Client: I'm working on a nanobody against a SPOR domain-containing protein from Flavobacteriales, and I want to learn what makes a design better against it. Here are the two chains, each numbered straight through from its first residue, so antibody numbering schemes don't apply.
Target: MRFFIITFLFSISYSFCQKTEGILKIDQDSLVSKIIELKIKINEEVYASQFYSIQLYYGSYETAKIIESDTKKRFPDESVRLTFETPNYKVQIGPYRGFKKTNDLLKSLKKIYPSAFLIEPKNNL
Starting nanobody: QVQLQESGGGLVQAGGSLRLSCAASGSTIILAIITWYRQAPGKQREWVATMIGDGGIKYASSVEGRFTLSRDNAKNTVYLQMNSLKPEDTAVYYCNLGTPSGNYWGQGTQVTVSS

Here is the predicted structure of the unmutated complex.
């Protein structure tokens, strides 16, 4: 009699624990889904808020100046800059906020500079 | 790897013509900015002409109207046609291939214009 009561109480606790575990599992699965959705959304916001540039040329000063000047004439509203990175000069356009805008400009730039590439932000995260 | 081979240099009388060639391997000239430079003895390297990827061409004022830059995409080769040559055109001529990620030089070819 006393042994059956202990076994029965343990069975009720196990059933109650299983029901609670089932609720927690459903809540954990829903929470995991929401965490995944939030992580995707945060990554999209970080990606959209990061600054990107496009590199057009890497080489000697005289040619880099020609590329800078030609790009400024073709794209007068864009920020074109020439910077030194040993042993050469870089010609870049940007920075721009957001991947989409920068990538759309890159497509236009590749018609003139087929090897142009997007510079992703370094050390942003 | 990217390699550039210049040829077509030599000795020529003033008023003569030469055609320089720059054959590229390991990269296609269509994807690059191609530049000719020259360096006379005891002088700094001088920019001569540049071809942009869309086929746009720029010349130094000292050679404009006398030099013509062209390319043969099938041979992956760039040409510098030099007409009405002057003694001051005497130099080693270098082909340069530039991309956003890399910059490459040929060995140079000597051009000597005698009076």
């Amino acid at each position: 009699m006393r042994f059956f009561i202990i076994t029965f109480l343990f069975s009720i606790s196990y059933s109650f624990c299983q029901k609670t575990e089932g609720i927690l599992k459903i809540d954990q699965d829903s929470l995991v889904s929401k965490i995944i959705e939030l992580k995707i959304k945060i990554n999209e916001e970080v990606y959209a808020s990061q600054f990107y540039s496009i590199q057009l040329y890497y080489g000697s000063y005289e040619t880099a100046k020609i590329i800078e000047s030609d790009t400024k004439k073709r794209f007068p509203d864009e920020s074109v800059r020439l910077t030194f990175e040993t042993p050469n000069y870089k010609v870049q356009i940007g920075p721009y906020r957001g991947f989409k805008k920068t990538n759309d400009l890159l497509k236009s730039l590749k018609k003139i500079y087929p090897s142009a590439f997007l510079i992703e932000p370094k050390n942003n995260l | 790897q990217v390699q550039l081979q210049e040829s077509g240099g030599g000795l020529v009388q003033a008023g003569g013509s030469l055609r320089l060639s720059c054959a590229a391997s390991g990269s296609t000239i269509i994807l690059a900015i191609i530049t000719w430079y020259r360096q006379a003895p005891g002088k700094q390297r001088e920019w001569v002409a540049t071809m942009i990827g869309d086929g746009g061409i720029k010349y130094a004022s000292s050679v404009e109207g006398r030099f013509t830059l062209s390319r043969d995409n099938a041979k992956n080769t760039v040409y510098l046609q030099m007409n009405s040559l002057k003694p001051e055109d005497t130099a080693v001529y270098y082909c340069n291939l530039g991309t956003p990620s890399g910059n490459y030089w040929g060995q140079g070819t000597q051009v000597t214009v005698s009076s």

Client: Where does the nanobody sit?

Consultant: Everything here, poses and rankings alike, is the output of a structure prediction model; no experiment has tested it. In the modelled complex, the nanobody covers a target strand (Q55 to G59), a helix running from E62 to R74, and a stretch from K111 to F117. From CDR1, I33 packs on target Y57 and I67, and T35 hydrogen-bonds to T63. From CDR2, I52 rests on I67, D70 and Y113, while D54 forms a salt bridge with R74. From CDR3, T99 pairs backbone to backbone with Y58, P100 lies among Q55, L56, S115 and F117, and N103 hydrogen-bonds to Y57 and to the backbone of Y58. Framework residues Y37, R45 and W47 reach T63, S60, E62 and I66.

Client: Start with the double mutant I30S and G102L, one swap in CDR1 and one in CDR3.

Consultant: It scores above the starting design, so both swaps carry forward and this becomes the parent. Yet neither residue does much at the interface, before or after: position 30 only grazes target P114, and position 102 only grazes Y58. Elsewhere, L31 now packs on P114 and S101 on F117, while N103 loses its bond to Y57. These small shifts don't clearly explain the gain, and nothing separates the two swaps.

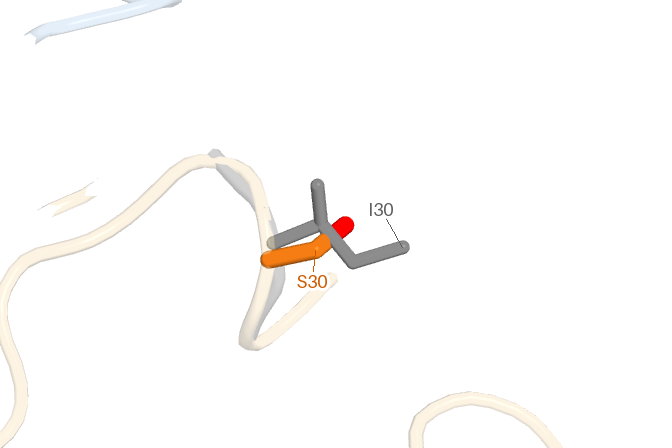
I30S in close-up, old side chain gray and new one orange; the target, blue in these views, has no residue close enough to be drawn. The close-ups each come from a single predicted structure, whose polar contacts are dashed; only those that persist from model to model count as bonds in the text.

Client: Next, P100A in CDR3.

Consultant: Another predicted gain, so P100A joins I30S and G102L in the parent. The backbone at position 100 keeps its hydrogen bond to target Q55 and adds one to S115. The side chain still packs on L56, S115 and F117 but no longer on Q55, and L31 gives up its own backbone bond to S115. My inference is that a smaller side chain suits this spot.

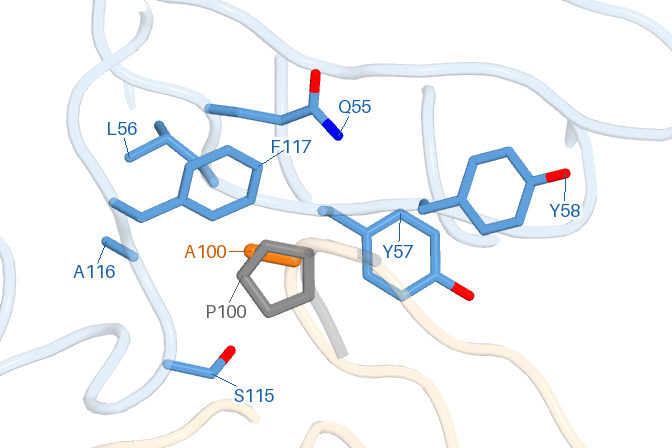
P100A beside target residues Q55, L56, Y57, Y58, S115, A116 and F117.

Client: What about I33P in CDR1 together with L102F in CDR3?

Consultant: That pair scores below the parent, which stays as it is. P33 still packs on target Y57 and I67 but loses Y113, and I52 loses Y113 too. Y37 trades its bonds with T63 for ones to S60 and E62. F102 grazes Y58 just as L102 does. Proline is rigid and may disturb the loop, but the two swaps aren't separated.

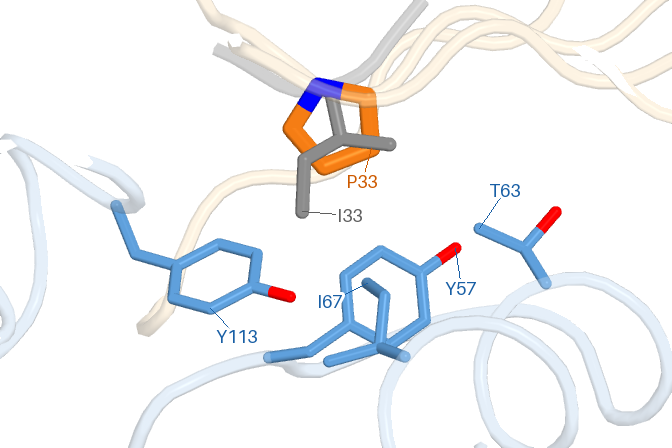
I33P beside target residues Y57, T63, I67 and Y113.

Client: Then I52Y in CDR2 with G98I in CDR3?

Consultant: A large predicted loss; the parent stands. In the parent, I52 packs on target I67, D70 and Y113, and G98 only touches Y57 and Y58 lightly. The mutant's pose is too uncertain to read new contacts from. Both swaps add bulk, which may be the trouble, but which one matters more is open.

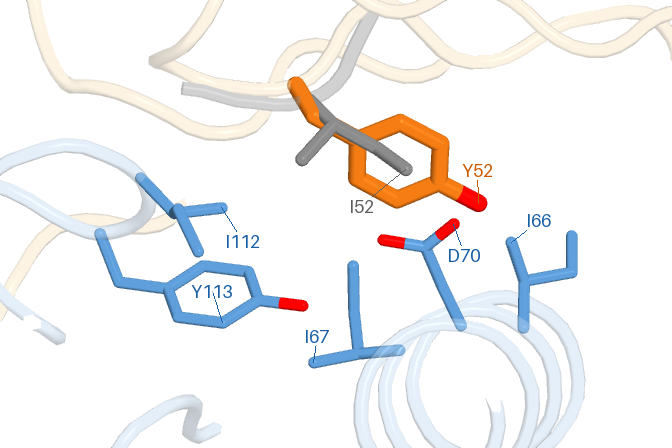
I52Y laid onto the earlier design's pose, beside target residues I66, I67, D70, I112 and Y113.

Client: Now N103L, a single swap in CDR3.

Consultant: The mutant scores below the parent and is dropped. The N103 side chain hydrogen-bonds to the backbone of target Y58 and packs on Y58 and G59. L103 keeps only the packing on G59. Leucine's side chain can't form hydrogen bonds, which probably accounts for some of the loss.

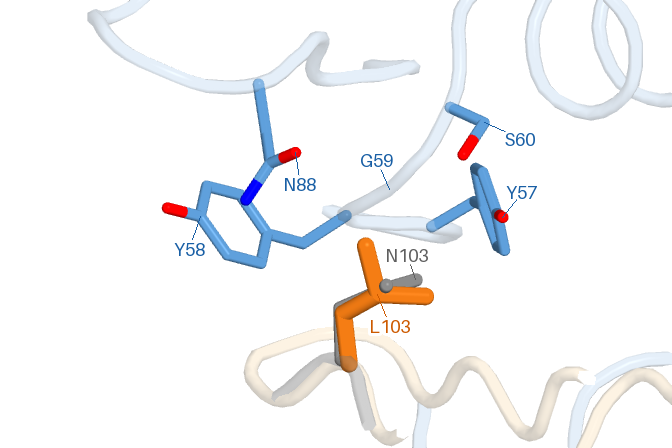
N103L beside target residues Y57, Y58, G59, S60 and N88.

Client: And D54W in CDR2?

Consultant: Level with the parent, so it isn't adopted. The salt bridge to target R74 goes, but W54 keeps the backbone pairing with I112, still packs on it, and adds P114. Nearby, G55 gains a backbone bond to R74 while G53 loses its pairing with I112. A plausible reading is that the large aromatic surface makes up for the lost charge.

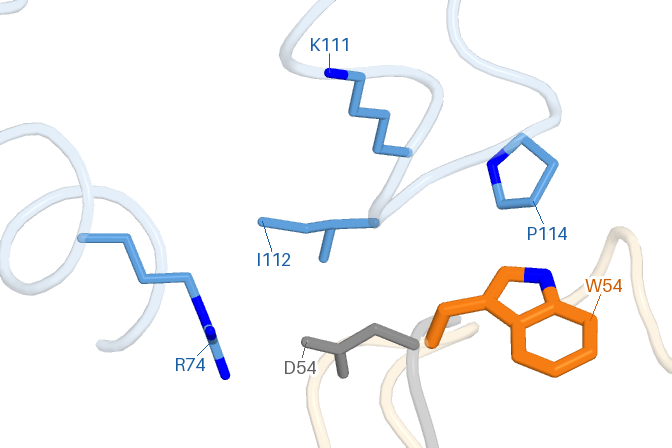
D54W beside target residues R74, K111, I112 and P114.

Client: Back to position 103: how does N103V do?

Consultant: It falls below the parent. V103 packs on target Y58 but loses G59 and the side-chain bond to Y58's backbone. Y37 picks up a bond to S60, which evidently doesn't compensate. As with leucine, a purely greasy side chain seems a poor stand-in for a polar one here.

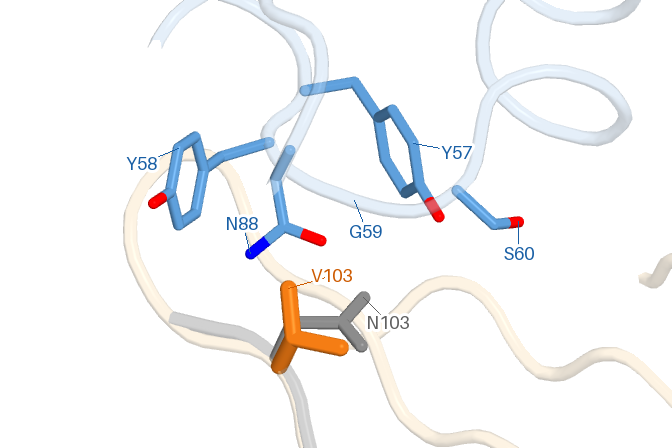
N103V beside target residues Y57, Y58, G59, S60 and N88.

Client: L31T, in CDR1?

Consultant: No real change in score, and the parent is kept. Leucine and threonine both pack on target P114, so the contact survives a smaller, more polar side chain. That suggests this position isn't demanding.

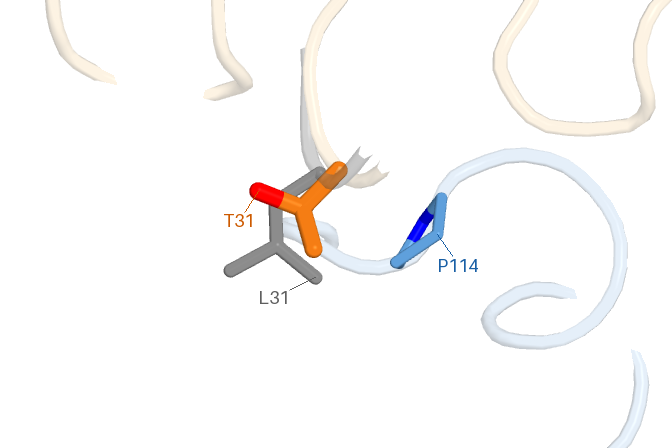
L31T beside target residue P114.

Client: Try two neighbours in CDR2, I52P and G53D.

Consultant: This one scores far below the parent. It puts at risk I52's packing on target I67, D70 and Y113, and G53's backbone pairing with I112. The mutant has no trustworthy pose, so what replaces them is unknown. Proline's rigidity may upset the loop, though G53D could equally be to blame.

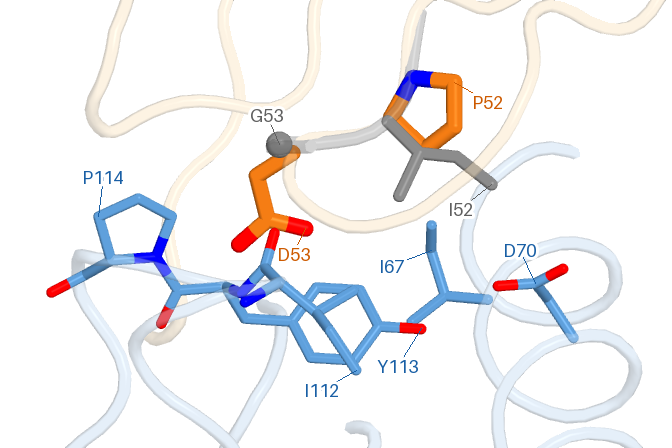
I52P and G53D laid onto the earlier design's pose, beside target residues I67, D70, I112, Y113 and P114.

Client: L102V in CDR3?

Consultant: It ties with the parent and isn't carried forward. Either side chain only brushes target Y58, and the one shift elsewhere is T99 coming to pack on S115. With so little contact at 102, trading one greasy residue for a smaller one would be expected to matter little.

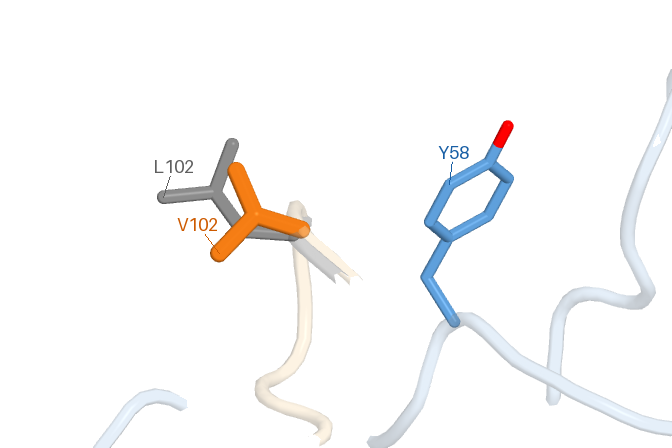
L102V beside target residue Y58.

Client: A100G with N103Y, both in CDR3?

Consultant: Far below the parent, even though Y103 touches more of the target: Y58, G59, S60 and N88. What it lacks is N103's hydrogen bond to the backbone of Y58. G100 keeps the backbone bonds to Q55 and S115 but loses the side-chain packing, and I33 loses Y113. Tyrosine's bulk may fit badly, but this mutant alone can't assign the loss.

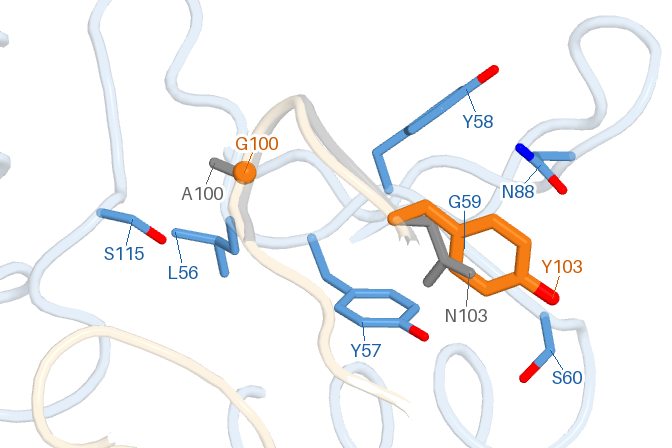
A100G and N103Y beside target residues L56, Y57, Y58, G59, S60, N88 and S115.

Client: What if A100 becomes valine instead, A100V?

Consultant: A large predicted loss from a small change. V100 packs on target Q55, L56, S115 and F117, more than A100 does, but its backbone keeps only the bond to Q55 and not the one to S115. L31 regains a backbone bond to S115, while S101 comes off F117. The extra bulk is the likely problem.

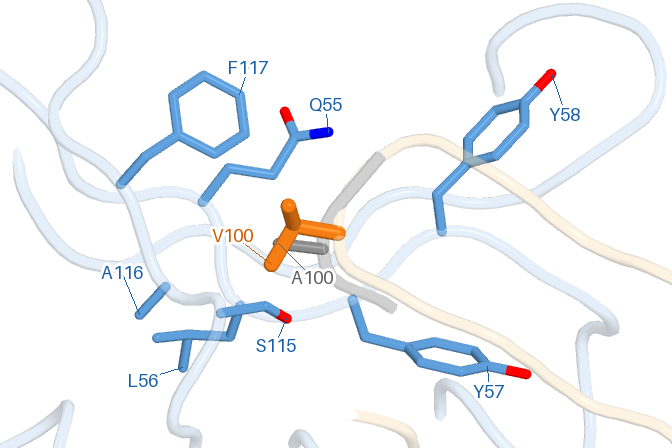
A100V beside target residues Q55, L56, Y57, Y58, S115, A116 and F117.

Client: T35I, in CDR1?

Consultant: It drops far below the parent. T35 hydrogen-bonds to target T63; I35 can only pack against it. Y37 gains a bond to S60, and L31 loses P114. The simplest inference is that a polar partner for T63 is needed here.

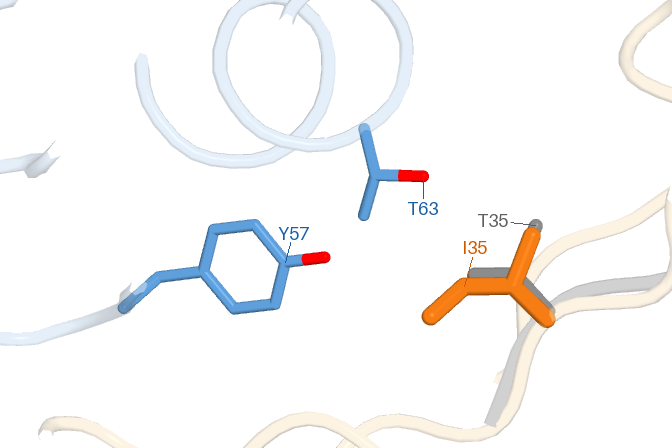
T35I beside target residues Y57 and T63.

Client: I52Y again, this time with D54Q, also in CDR2?

Consultant: Again the score falls far below the parent, and again the pose is too uncertain to describe. At stake are I52's packing on target I67, D70 and Y113, and D54's salt bridge with R74. Glutamine has no charge to keep that bridge. Still, tyrosine at 52 has now failed with two different partners, which makes it the likelier suspect.

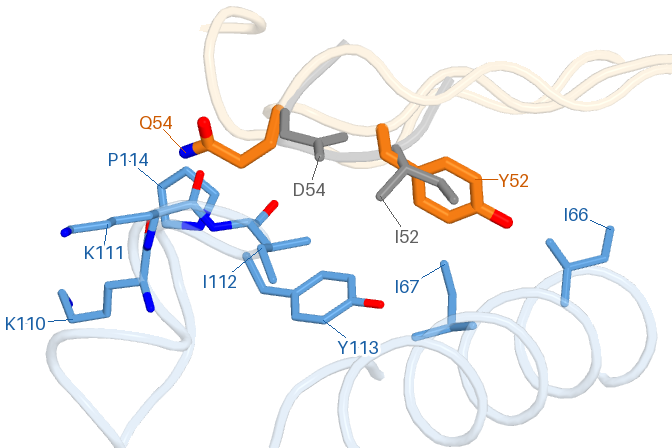
I52Y and D54Q laid onto the earlier design's pose, beside target residues I66, I67, K110, K111, I112, Y113 and P114.

Client: I33Y with D54F?

Consultant: The score hardly moves, so the parent remains. Y33 keeps target Y57, I67 and Y113, and adds packing on L56 plus a side-chain bond to its backbone. F54 loses the salt bridge to R74 but packs on K111, I112 and P114. G55 gains a backbone bond to R74, and G53 loses its pairing with I112. As with tryptophan, an aromatic at 54 may offset the missing charge.

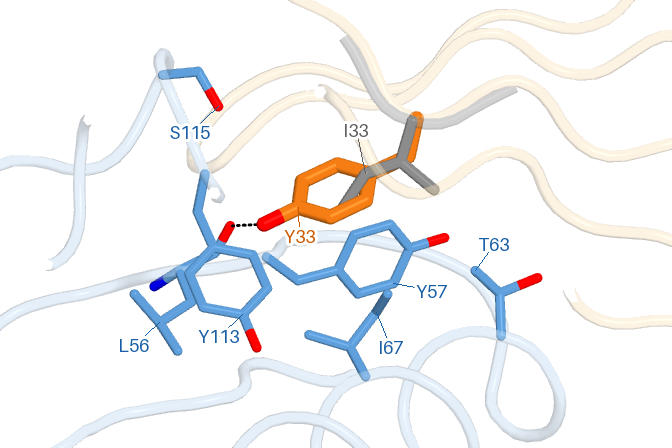
I33Y beside target residues L56, Y57, T63, I67, Y113 and S115.

Client: D54E keeps the charge. How does it do with T99V?

Consultant: Very poorly: far below the parent. E54 only grazes target K111 and I112, without the salt bridge to R74 or the backbone pairing with I112. V99 loses its backbone pairing with Y58. Glutamate's extra length may misplace the charge, but the two swaps can't be told apart.

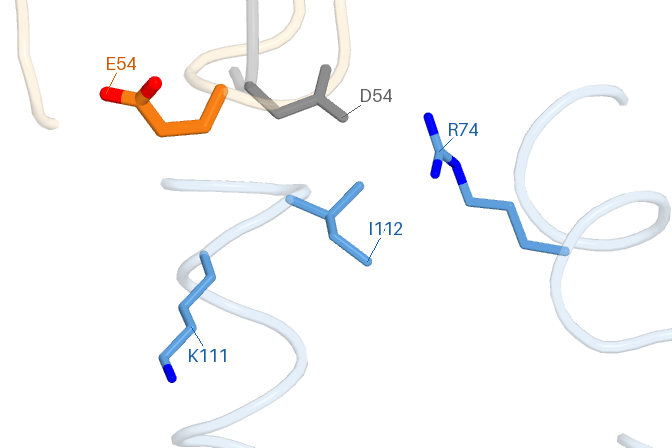
D54E beside target residues R74, K111 and I112.

Client: A100G on its own?

Consultant: It matches the parent, which stays unchanged. G100 keeps both backbone bonds, to target Q55 and S115, and loses the packing on L56, S115 and F117; I33 also loses Y113. So the alanine side chain seems to add little. It also shifts suspicion for the earlier double mutant towards N103Y.

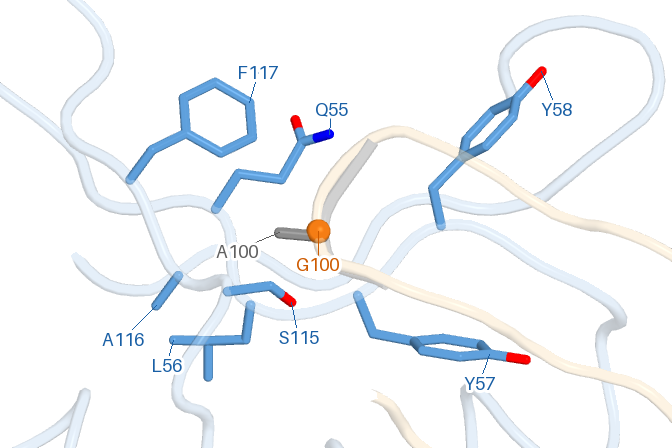
A100G beside target residues Q55, L56, Y57, Y58, S115, A116 and F117.

Client: And I33Y with I52M?

Consultant: A steep predicted loss. Y33 packs on target Y57 and I67 but not Y113. M52 holds I66, I67 and D70 but also misses Y113, and G53 loses its backbone pairing with I112. Since I33Y is tolerated alongside D54F, I52M is the likelier cause; methionine's longer, floppier side chain may fit less well.

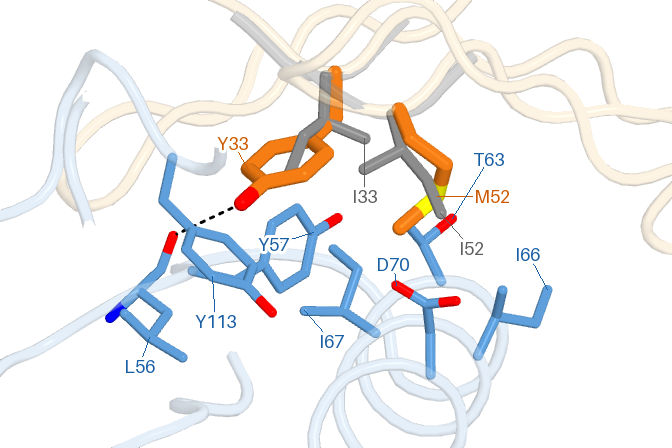
I33Y and I52M beside target residues L56, Y57, T63, I66, I67, D70 and Y113.

Client: So which design comes out on top?

Consultant: The parent carrying I30S, G102L and P100A, which scores far above the starting design. Its modelled interface also has salt bridges from R45 to target E62 and from K58 to D70.
Final nanobody: QVQLQESGGGLVQAGGSLRLSCAASGSTISLAIITWYRQAPGKQREWVATMIGDGGIKYASSVEGRFTLSRDNAKNTVYLQMNSLKPEDTAVYYCNLGTASLNYWGQGTQVTVSS

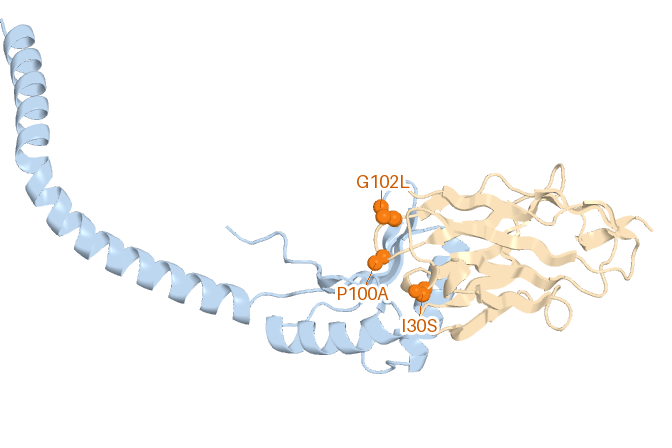
The whole final complex, target pale blue and nanobody pale orange, with the side chains that differ from the start as orange spheres.

Client: What does this target want from a binder?

Consultant: The predictions favor a few well-matched positions over sheer contact. At 35, keep threonine: its hydrogen bond to target T63 isn't replaced by greasy packing. At 103, keep asparagine, which bonds to the backbone of Y58; leucine and valine both lose out, and tyrosine probably does too.

At 100, stay small. Alanine and glycine score alike, proline falls short of alanine, and valine is far worse. At 52, keep isoleucine against I67, D70 and Y113: every mutant with tyrosine, proline or methionine there does far worse, though always alongside another swap.

Position 54 accepts aspartate, facing R74, or tryptophan; phenylalanine looks acceptable in a pair. Glutamate and glutamine appear only in poor pairs, so treat them with caution. At 33, isoleucine is the safe choice, tyrosine is possible, and proline is doubtful. Keep the backbone pairing of T99 with Y58, though its one mutant, T99V, is tested only in a pair.

Positions 31 and 102 look forgiving: threonine and valine, respectively, change little. Above all, don't count contacts: N103Y and A100V both add some, and both mutants score far below the parent.